# A nanobody against uroporphyrin-III C-methyltransferase

Target, uroporphyrin-III C-methyltransferase: MIYIKRIYDKYTPEEGFRVLVERLWPRGISKEKAHIDLWMKDIAPSTELRKWFNHEDEKWEEFVKRYTIELSGNEEIGKLKELVKEHTKVTFVYSARNVEHNSAVALKNIVESIDSHIS

Starting nanobody: QWQLVESGGGLVQAGGSLRLSCTASGFTISDYLTAWYRQTAGNEREWVAFIFNDGTTIYAKSVKGRFTISRDNAKNTVYLQMNSLKPEDTAVYYCATAEGLETSREGYHWGQGTPVTVSS

Folding the sequences together gives this model.
């Protein structure tokens, strides 16, 4: 099961294996206080794609399309898929303010669509 | 000061087995993420397996079910047991350790590599 949580929200132990999916470490929170089990900075969208998106909701569908293309050539996606298989619960942790249209949401959808036909 | 030394590579026939070793000095290997990577001539290093500090293991699809990564904390050593070897497993195998709990190659400490040749 893949869950999504903002890093600035209250941590609970029920979140399982917590993976930070941001390229840069979020401001204002120490690694000690973040309770991150793994930081996968290279799974995050490219700097160019993030700047182009610039939190503009009208670009969301195109952002997801471009991010999916980036991930098809990204060595980290295979590592992430195996991590999700080996844990009962994995939480993708993000820092953006937009809870509906952020890279962690896109990443969850991409990973689940690839693995949806595995019994 | 941190050093990783791989050993156990060699020539093996398809279907055979090899066990690679990666011995750490200057640090406690179980405190960190340890990886095996492999490289063929003219290509970038390819991820093979991770063992996390908590003992969780993950594998690349191409080796899952055939390779097993493990750790012996008393010997400060990580192993890669390679079974059912195929010619496409021919590569130089590298051990690597990440100081942070991160999967990017940036900042990895690498061993010198141990060559593995799988003949058909």
């Amino acid at each position: 099961m893949i869950y999504i949580k903002r890093i600035y929200d209250k941590y609970t132990p029920e979140e399982g294996f917590r993976v930070l999916v941001e390229r840069l470490w979020p401001r204002g929170i120490s690694k000690e206080k973040a309770h991150i089990d793994l930081w996968m900075k290279d799974i995050a969208p490219s700097t160019e794609l993030r700047k182009w998106f610039n939190h503009e909701d009208e670009k969301w569908e195109e952002f997801v399309k471009r991010y999916t293309i980036e991930l098809s050539g990204n060595e980290e996606i295979g590592k992430l898929k195996e991590l999700v298989k080996e844990h009962t619960k994995v939480t993708f942790v993000y820092s953006a303010r937009n809870v509906e249209h952020n890279s962690a949401v896109a990443l969850k959808n991409i990973v689940e669509s690839i693995d949806s036909h595995i019994s | 000061q941190w050093q990783l030394v791989e050993s156990g590579g060699g020539l093996v026939q398809a279907g055979g087995s090899l066990r690679l070793s990666c011995t750490a000095s200057g640090f406690t290997i179980s405190d960190y993420l340890t990886a095996w990577y492999r490289q063929t001539a003219g290509n970038e290093r390819e991820w093979v397996a991770f063992i996390f500090n908590d003992g969780t293991t993950i594998y690349a699809k191409s080796v899952k079910g055939r390779f097993t990564i493990s750790r012996d904390n008393a010997k400060n050593t990580v192993y890669l047991q390679m079974n059912s070897l195929k010619p496409e497993d021919t590569a130089v195998y590298y051990c690597a350790t990440a100081e942070g709990l991160e999967t990017s190659r940036e900042g990895y400490h690498w061993g010198q590599g141990t060559p593995v040749t799988v003949s058909s």

The site has two main parts: the target segment around L38, W39 and K41, and a charged helical face from E75 to E86, followed by H87. The nanobody's CDR3 runs along the segment and reaches the start of the helix, while CDR2 and the framework cover the rest of that face. Numbering is sequential along each chain and follows no antibody scheme.

All structures and outcomes are computed, with no experimental confirmation. Each design is made from, and compared with, the best one so far, called the template.

## CDR2 and CDR3 around the site

Q: What does T57H do in CDR2?

A: Predicted binding is essentially unchanged, so the template stays. Threonine and histidine both only graze target E86, suggesting that this position contributes little.

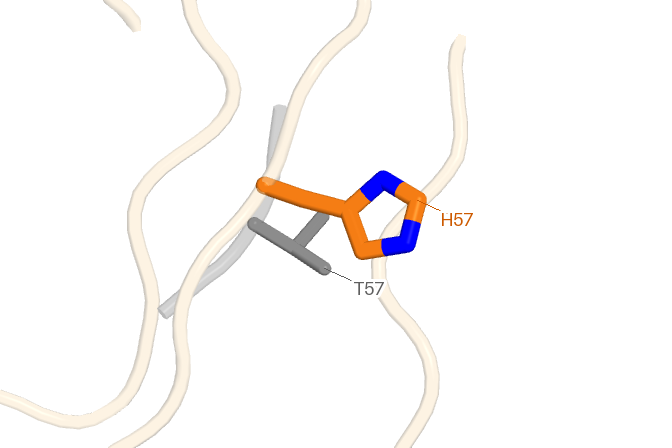
T57H, with the old side chain gray and the new one orange; target residues, blue in close-ups, are too distant to appear here. Only one of the repeated predictions is pictured each time, with dashes for its possible hydrogen bonds; some don't hold up in repeat predictions, and the text doesn't count them.

Q: How does D54K/E102T, spanning CDR2 and CDR3, fare?

A: It is a better predicted binder and becomes the template. Binder D54 only brushes target F17, whereas K54 forms a salt bridge with target D37. E102T trades packing on target W39 and a salt bridge with K41 for a hydrogen bond to the W39 backbone. Both mutations remove negative charge, which may suit this acid-rich site, but neither can be credited alone.

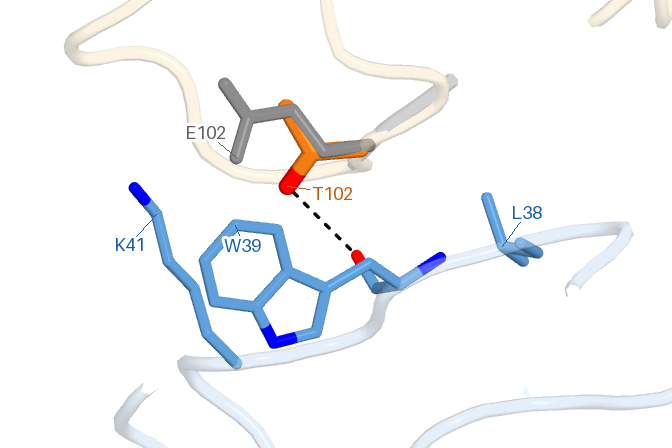
E102T beside target L38, W39 and K41.

Q: What follows from G107D in CDR3?

A: Predicted affinity increases, and the mutation is kept. Glycine has no steady contact, while aspartate forms a salt bridge with target K41. The gain plausibly comes from giving that lysine an acidic partner again.

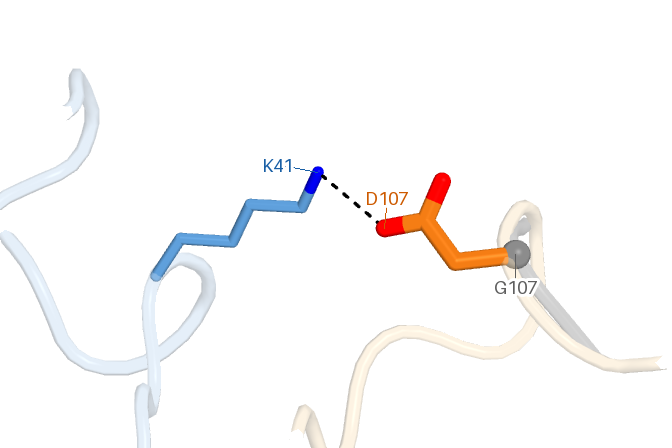
G107D with target K41.

## The helical face and the CDR3 loop

Q: What is the effect of I58F in CDR2?

A: The modelled interface deteriorates sharply. Isoleucine rests against target E82, L83 and E86. Phenylalanine leaves E82 for H87, and binder F52 loses its contact with target L83. The ring probably fits this part of the helix poorly.

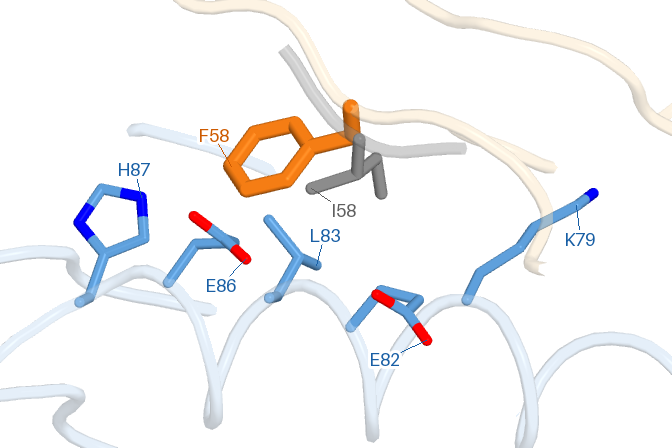
I58F with target K79, E82, L83, E86 and H87.

Q: How does the CDR2 pair K54N/I58H compare?

A: It is a much poorer predicted binder. Neutral N54 loses the salt bridge to target D37, and H58 shifts from target E82 to H87, just as phenylalanine does. Either change could be responsible.

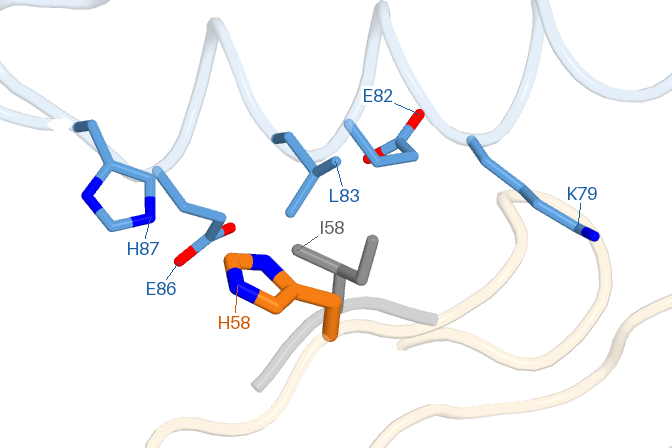
I58H with target K79, E82, L83, E86 and H87.

Q: What happens with S104R/R105Y in CDR3?

A: Predicted binding is greatly reduced. S104R gives up a hydrogen bond to target D42 and puts a positive charge beside target K41. R105Y removes the salt bridge with target E75, and binder T103 also comes off target K79. Both mutations appear to spoil the charge match.

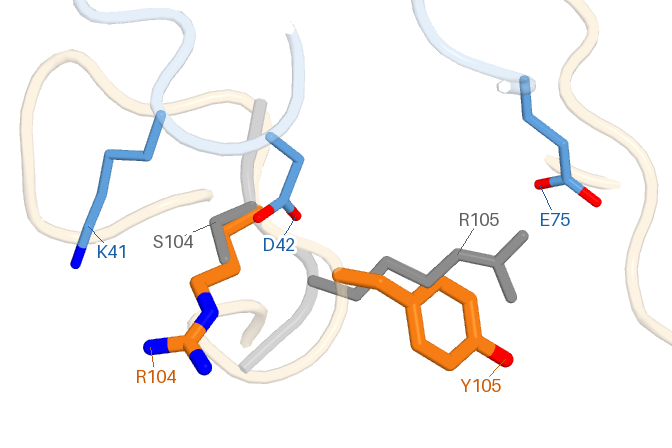
S104R/R105Y with target K41, D42 and E75.

Q: Where does I58N/L101G, in CDR2 and CDR3, stand?

A: Predicted affinity decreases steeply. N58 hydrogen-bonds to the backbone of target K79 and L83 but no longer lies against E86. G101 keeps the main-chain bond to target W39, and binder T103 gains one while leaving target K79. The added hydrogen bonds seemingly cannot offset a polar residue at 58, a more flexible loop, or both.

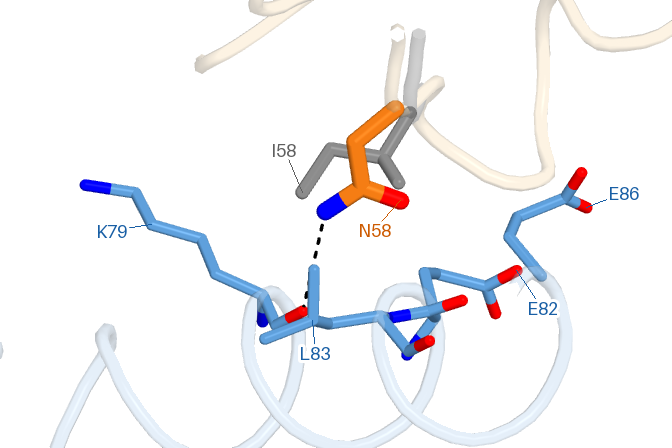
I58N with target K79, E82, L83 and E86.

Q: What does T103Y/S104R do to CDR3?

A: This design is a far poorer predicted binder and cannot be placed reliably on the target. In the template, T103 sits against target L38 and K79 and hydrogen-bonds to E76, while binder S104 bonds to target D42. Larger side chains may lack room here, though their contacts are unknown.

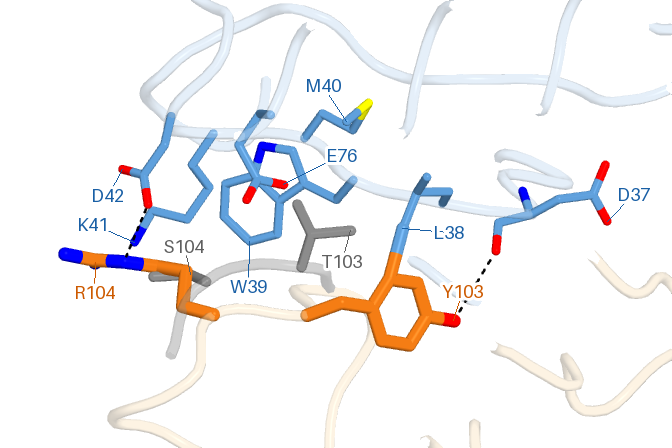
T103Y/S104R with target D37 through D42 and E76.

## CDR2 and the flanks of CDR3

Q: What comes of F50I/F52E in CDR2?

A: The modelled interface improves, making this the template. I50 retains the packing against target K79. E52 stays on target F17, leaves L38 and L83, and hydrogen-bonds to H87. Elsewhere, binder Y37 gains a hydrogen bond to target E75 and binder T56 meets target E86, although binder K64 nears the like-charged target K85. Smaller side chains may let this face settle differently, but the two effects are not separated.

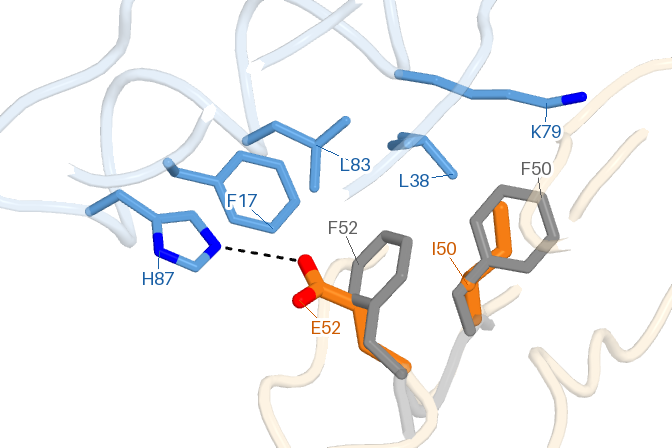
F50I/F52E with target F17, L38, K79, L83 and H87.

Q: How does Y108D in CDR3 fare?

A: Predicted affinity decreases greatly, and no trustworthy pose emerges. Tyrosine only skims target K79, so direct contacts do not explain the loss. The ring may support the shape of CDR3.

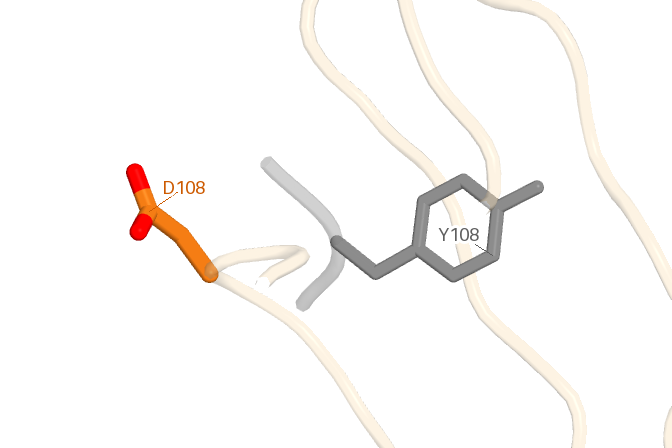
Y108D, with the old binder laid onto the new pose and no target residue near enough to draw.

Q: What does E52V change in CDR2?

A: Predicted binding is about the same, and the template keeps E52. Valine loses the hydrogen bond to target H87 and only brushes F17, D37 and L38. Binder T56 moves from target E86 to F17, while binder K64 gains a salt bridge with target E86. The H87 bond therefore seems dispensable or replaceable.

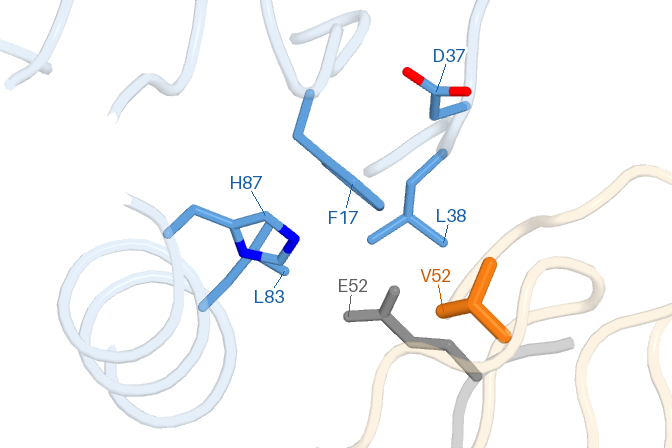
E52V with target F17, D37, L38, L83 and H87.

Q: What is the result of L101D in CDR3?

A: It is a poorer predicted binder. The main-chain bond to target W39 survives and binder T103 adds another, so lost contacts are no explanation. An acid may be unwelcome near target D37.

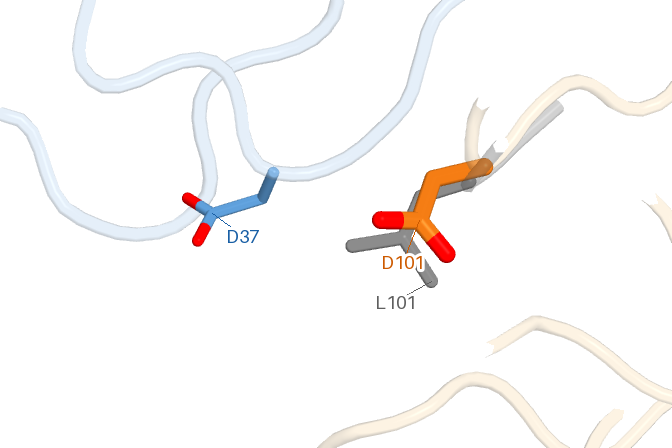
L101D beside target D37.

Q: How does T56Y/L101I, across both loops, compare?

A: The modelled interface deteriorates markedly. Y56 leaves target E86 and H87 for F17. I101 keeps its backbone bond and adds packing along target I36 to W39, but binder I58 and T103 both lose target K79. Contact along the segment may be coming at the expense of the helix.

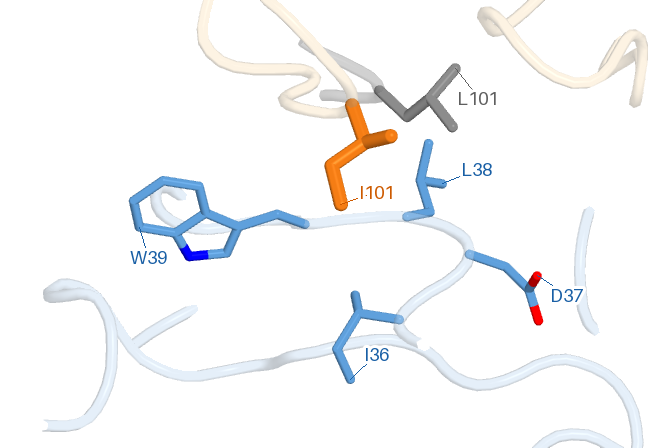
L101I with target I36, D37, L38 and W39.

## The CDR3 charges and the helix contacts

Q: What follows from R105Y/D107V in CDR3?

A: Predicted binding is severely reduced, and the pose becomes uncertain. The mutations remove the charges that pair with target E75 and K41, respectively. Those salt bridges probably help locate the loop, consistent with the gain from G107D alone.

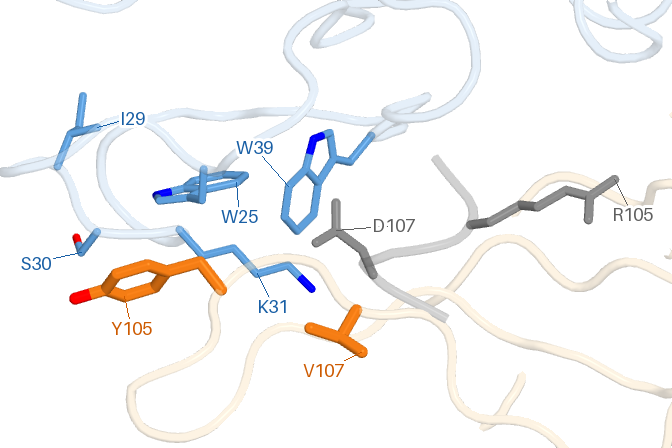
R105Y/D107V, with the old binder laid onto the new pose, near target W25, I29, S30, K31 and W39.

Q: What happens with I58W/S104K in CDR2 and CDR3?

A: This is a much poorer predicted binder. W58 reaches target L38 and replaces packing on K79 with a hydrogen bond to its backbone. K104 exchanges serine's hydrogen bond to target D42 for a salt bridge. These contacts look favorable and do not explain the result, although both residues may be too bulky.

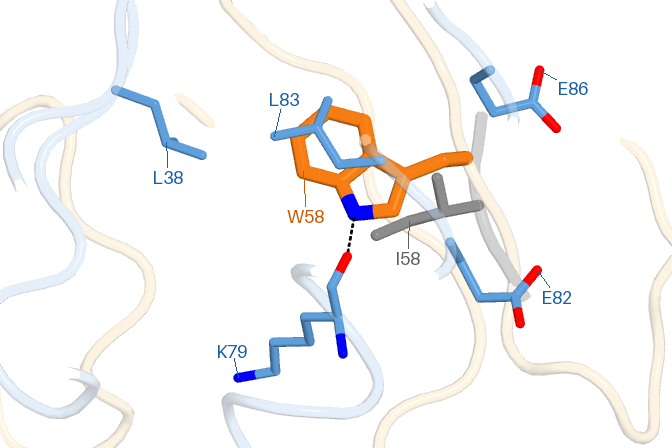
I58W with target L38, K79, E82, L83 and E86.

Q: What does T56L do in CDR2?

A: Predicted affinity decreases. Leucine keeps target H87 and gains F17 and L83 but leaves E86, while binder T103 loses target K79. A similar shift from E86 to F17 is tolerated with E52V, so the cost may lie in leucine's size or its lack of a hydroxyl.

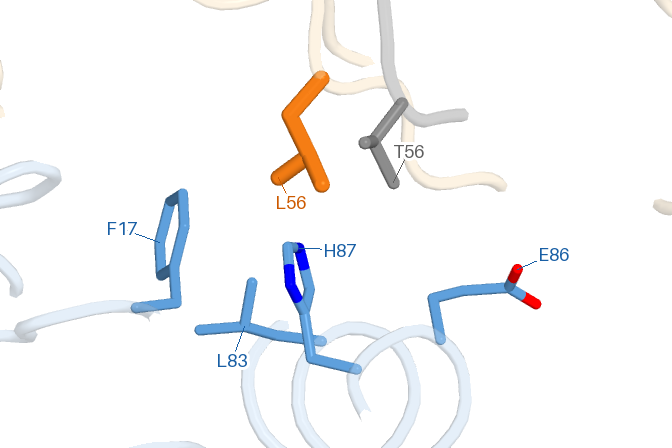
T56L with target F17, L83, E86 and H87.

Q: Where does the CDR3 pair L101H/Y108E stand?

A: Predicted binding is strongly reduced. H101 preserves the backbone bond to target W39, E108 finds no lasting partner, and binder Y37 loses its bond to target E75. The result echoes Y108D and fits a structural role for tyrosine, though H101 may contribute.

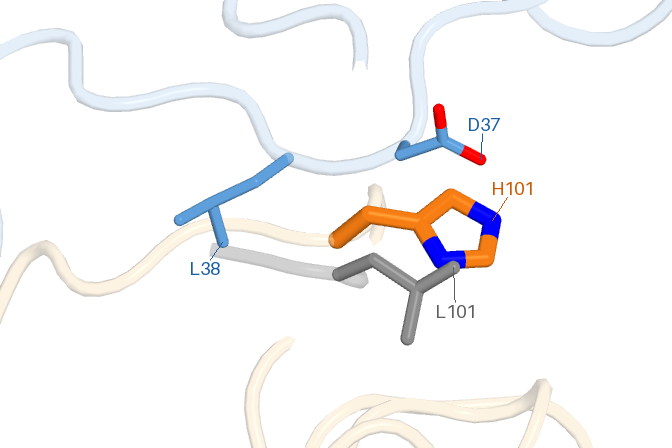
L101H beside target D37 and L38.

Q: How does I58L/E106D, in CDR2 and CDR3, fare?

A: The modelled interface deteriorates. Isoleucine spans target K79, E82, L83 and E86, whereas leucine reaches only E82 and L83. Binder E106 has no steady contact, but D106 approaches the like-charged target D42. Reduced packing, repulsion or both could account for the loss.

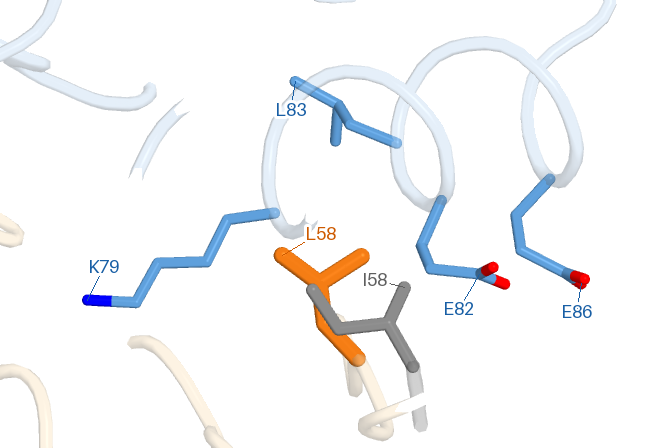
I58L with target K79, E82, L83 and E86.

## The whole interface

The best design carries F50I/F52E/D54K/E102T/G107D. It is a far better predicted binder than the start, with a confidently modelled interface.

Its sequence: QWQLVESGGGLVQAGGSLRLSCTASGFTISDYLTAWYRQTAGNEREWVAIIENKGTTIYAKSVKGRFTISRDNAKNTVYLQMNSLKPEDTAVYYCATAEGLTTSREDYHWGQGTPVTVSS

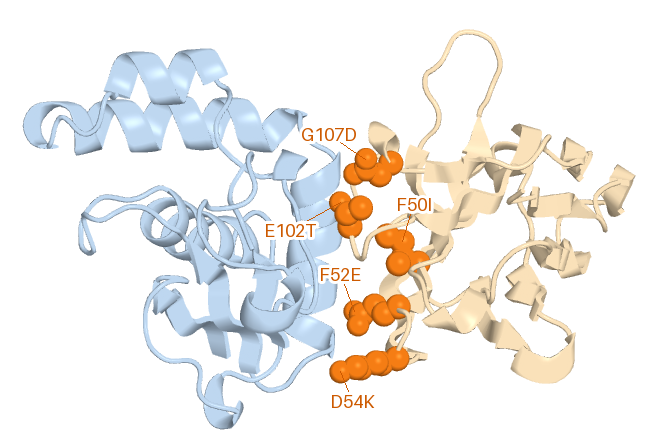
The final complex, with the target pale blue, the binder pale orange and side chains that differ from the start as orange spheres.

The predictions favor charges matched to their local partners: binder K54 with target D37, binder D107 with target K41, and binder R105 with target E75. Of these, only D107 is tested alone. Within CDR3, they favor L101 and T102 along the backbone of target W39, followed by small hydroxyl residues at 103 and 104 that bond to target E76 and D42.

On the helix, binder Y37, W47 and I50 gather around target K79, and binder K64 pairs with target E82. The preferred designs keep the compact, beta-branched I58 and T56, while position 52 accepts glutamate or valine.

The predictions argue against rings at 58, larger residues at 56, and acids at 101 or in place of Y108. Paired mutations also caution against other replacements of I58, bulk at 103, long basic side chains at 104 and the loss of R105. Extra contacts alone are a poor guide to predicted affinity for this target.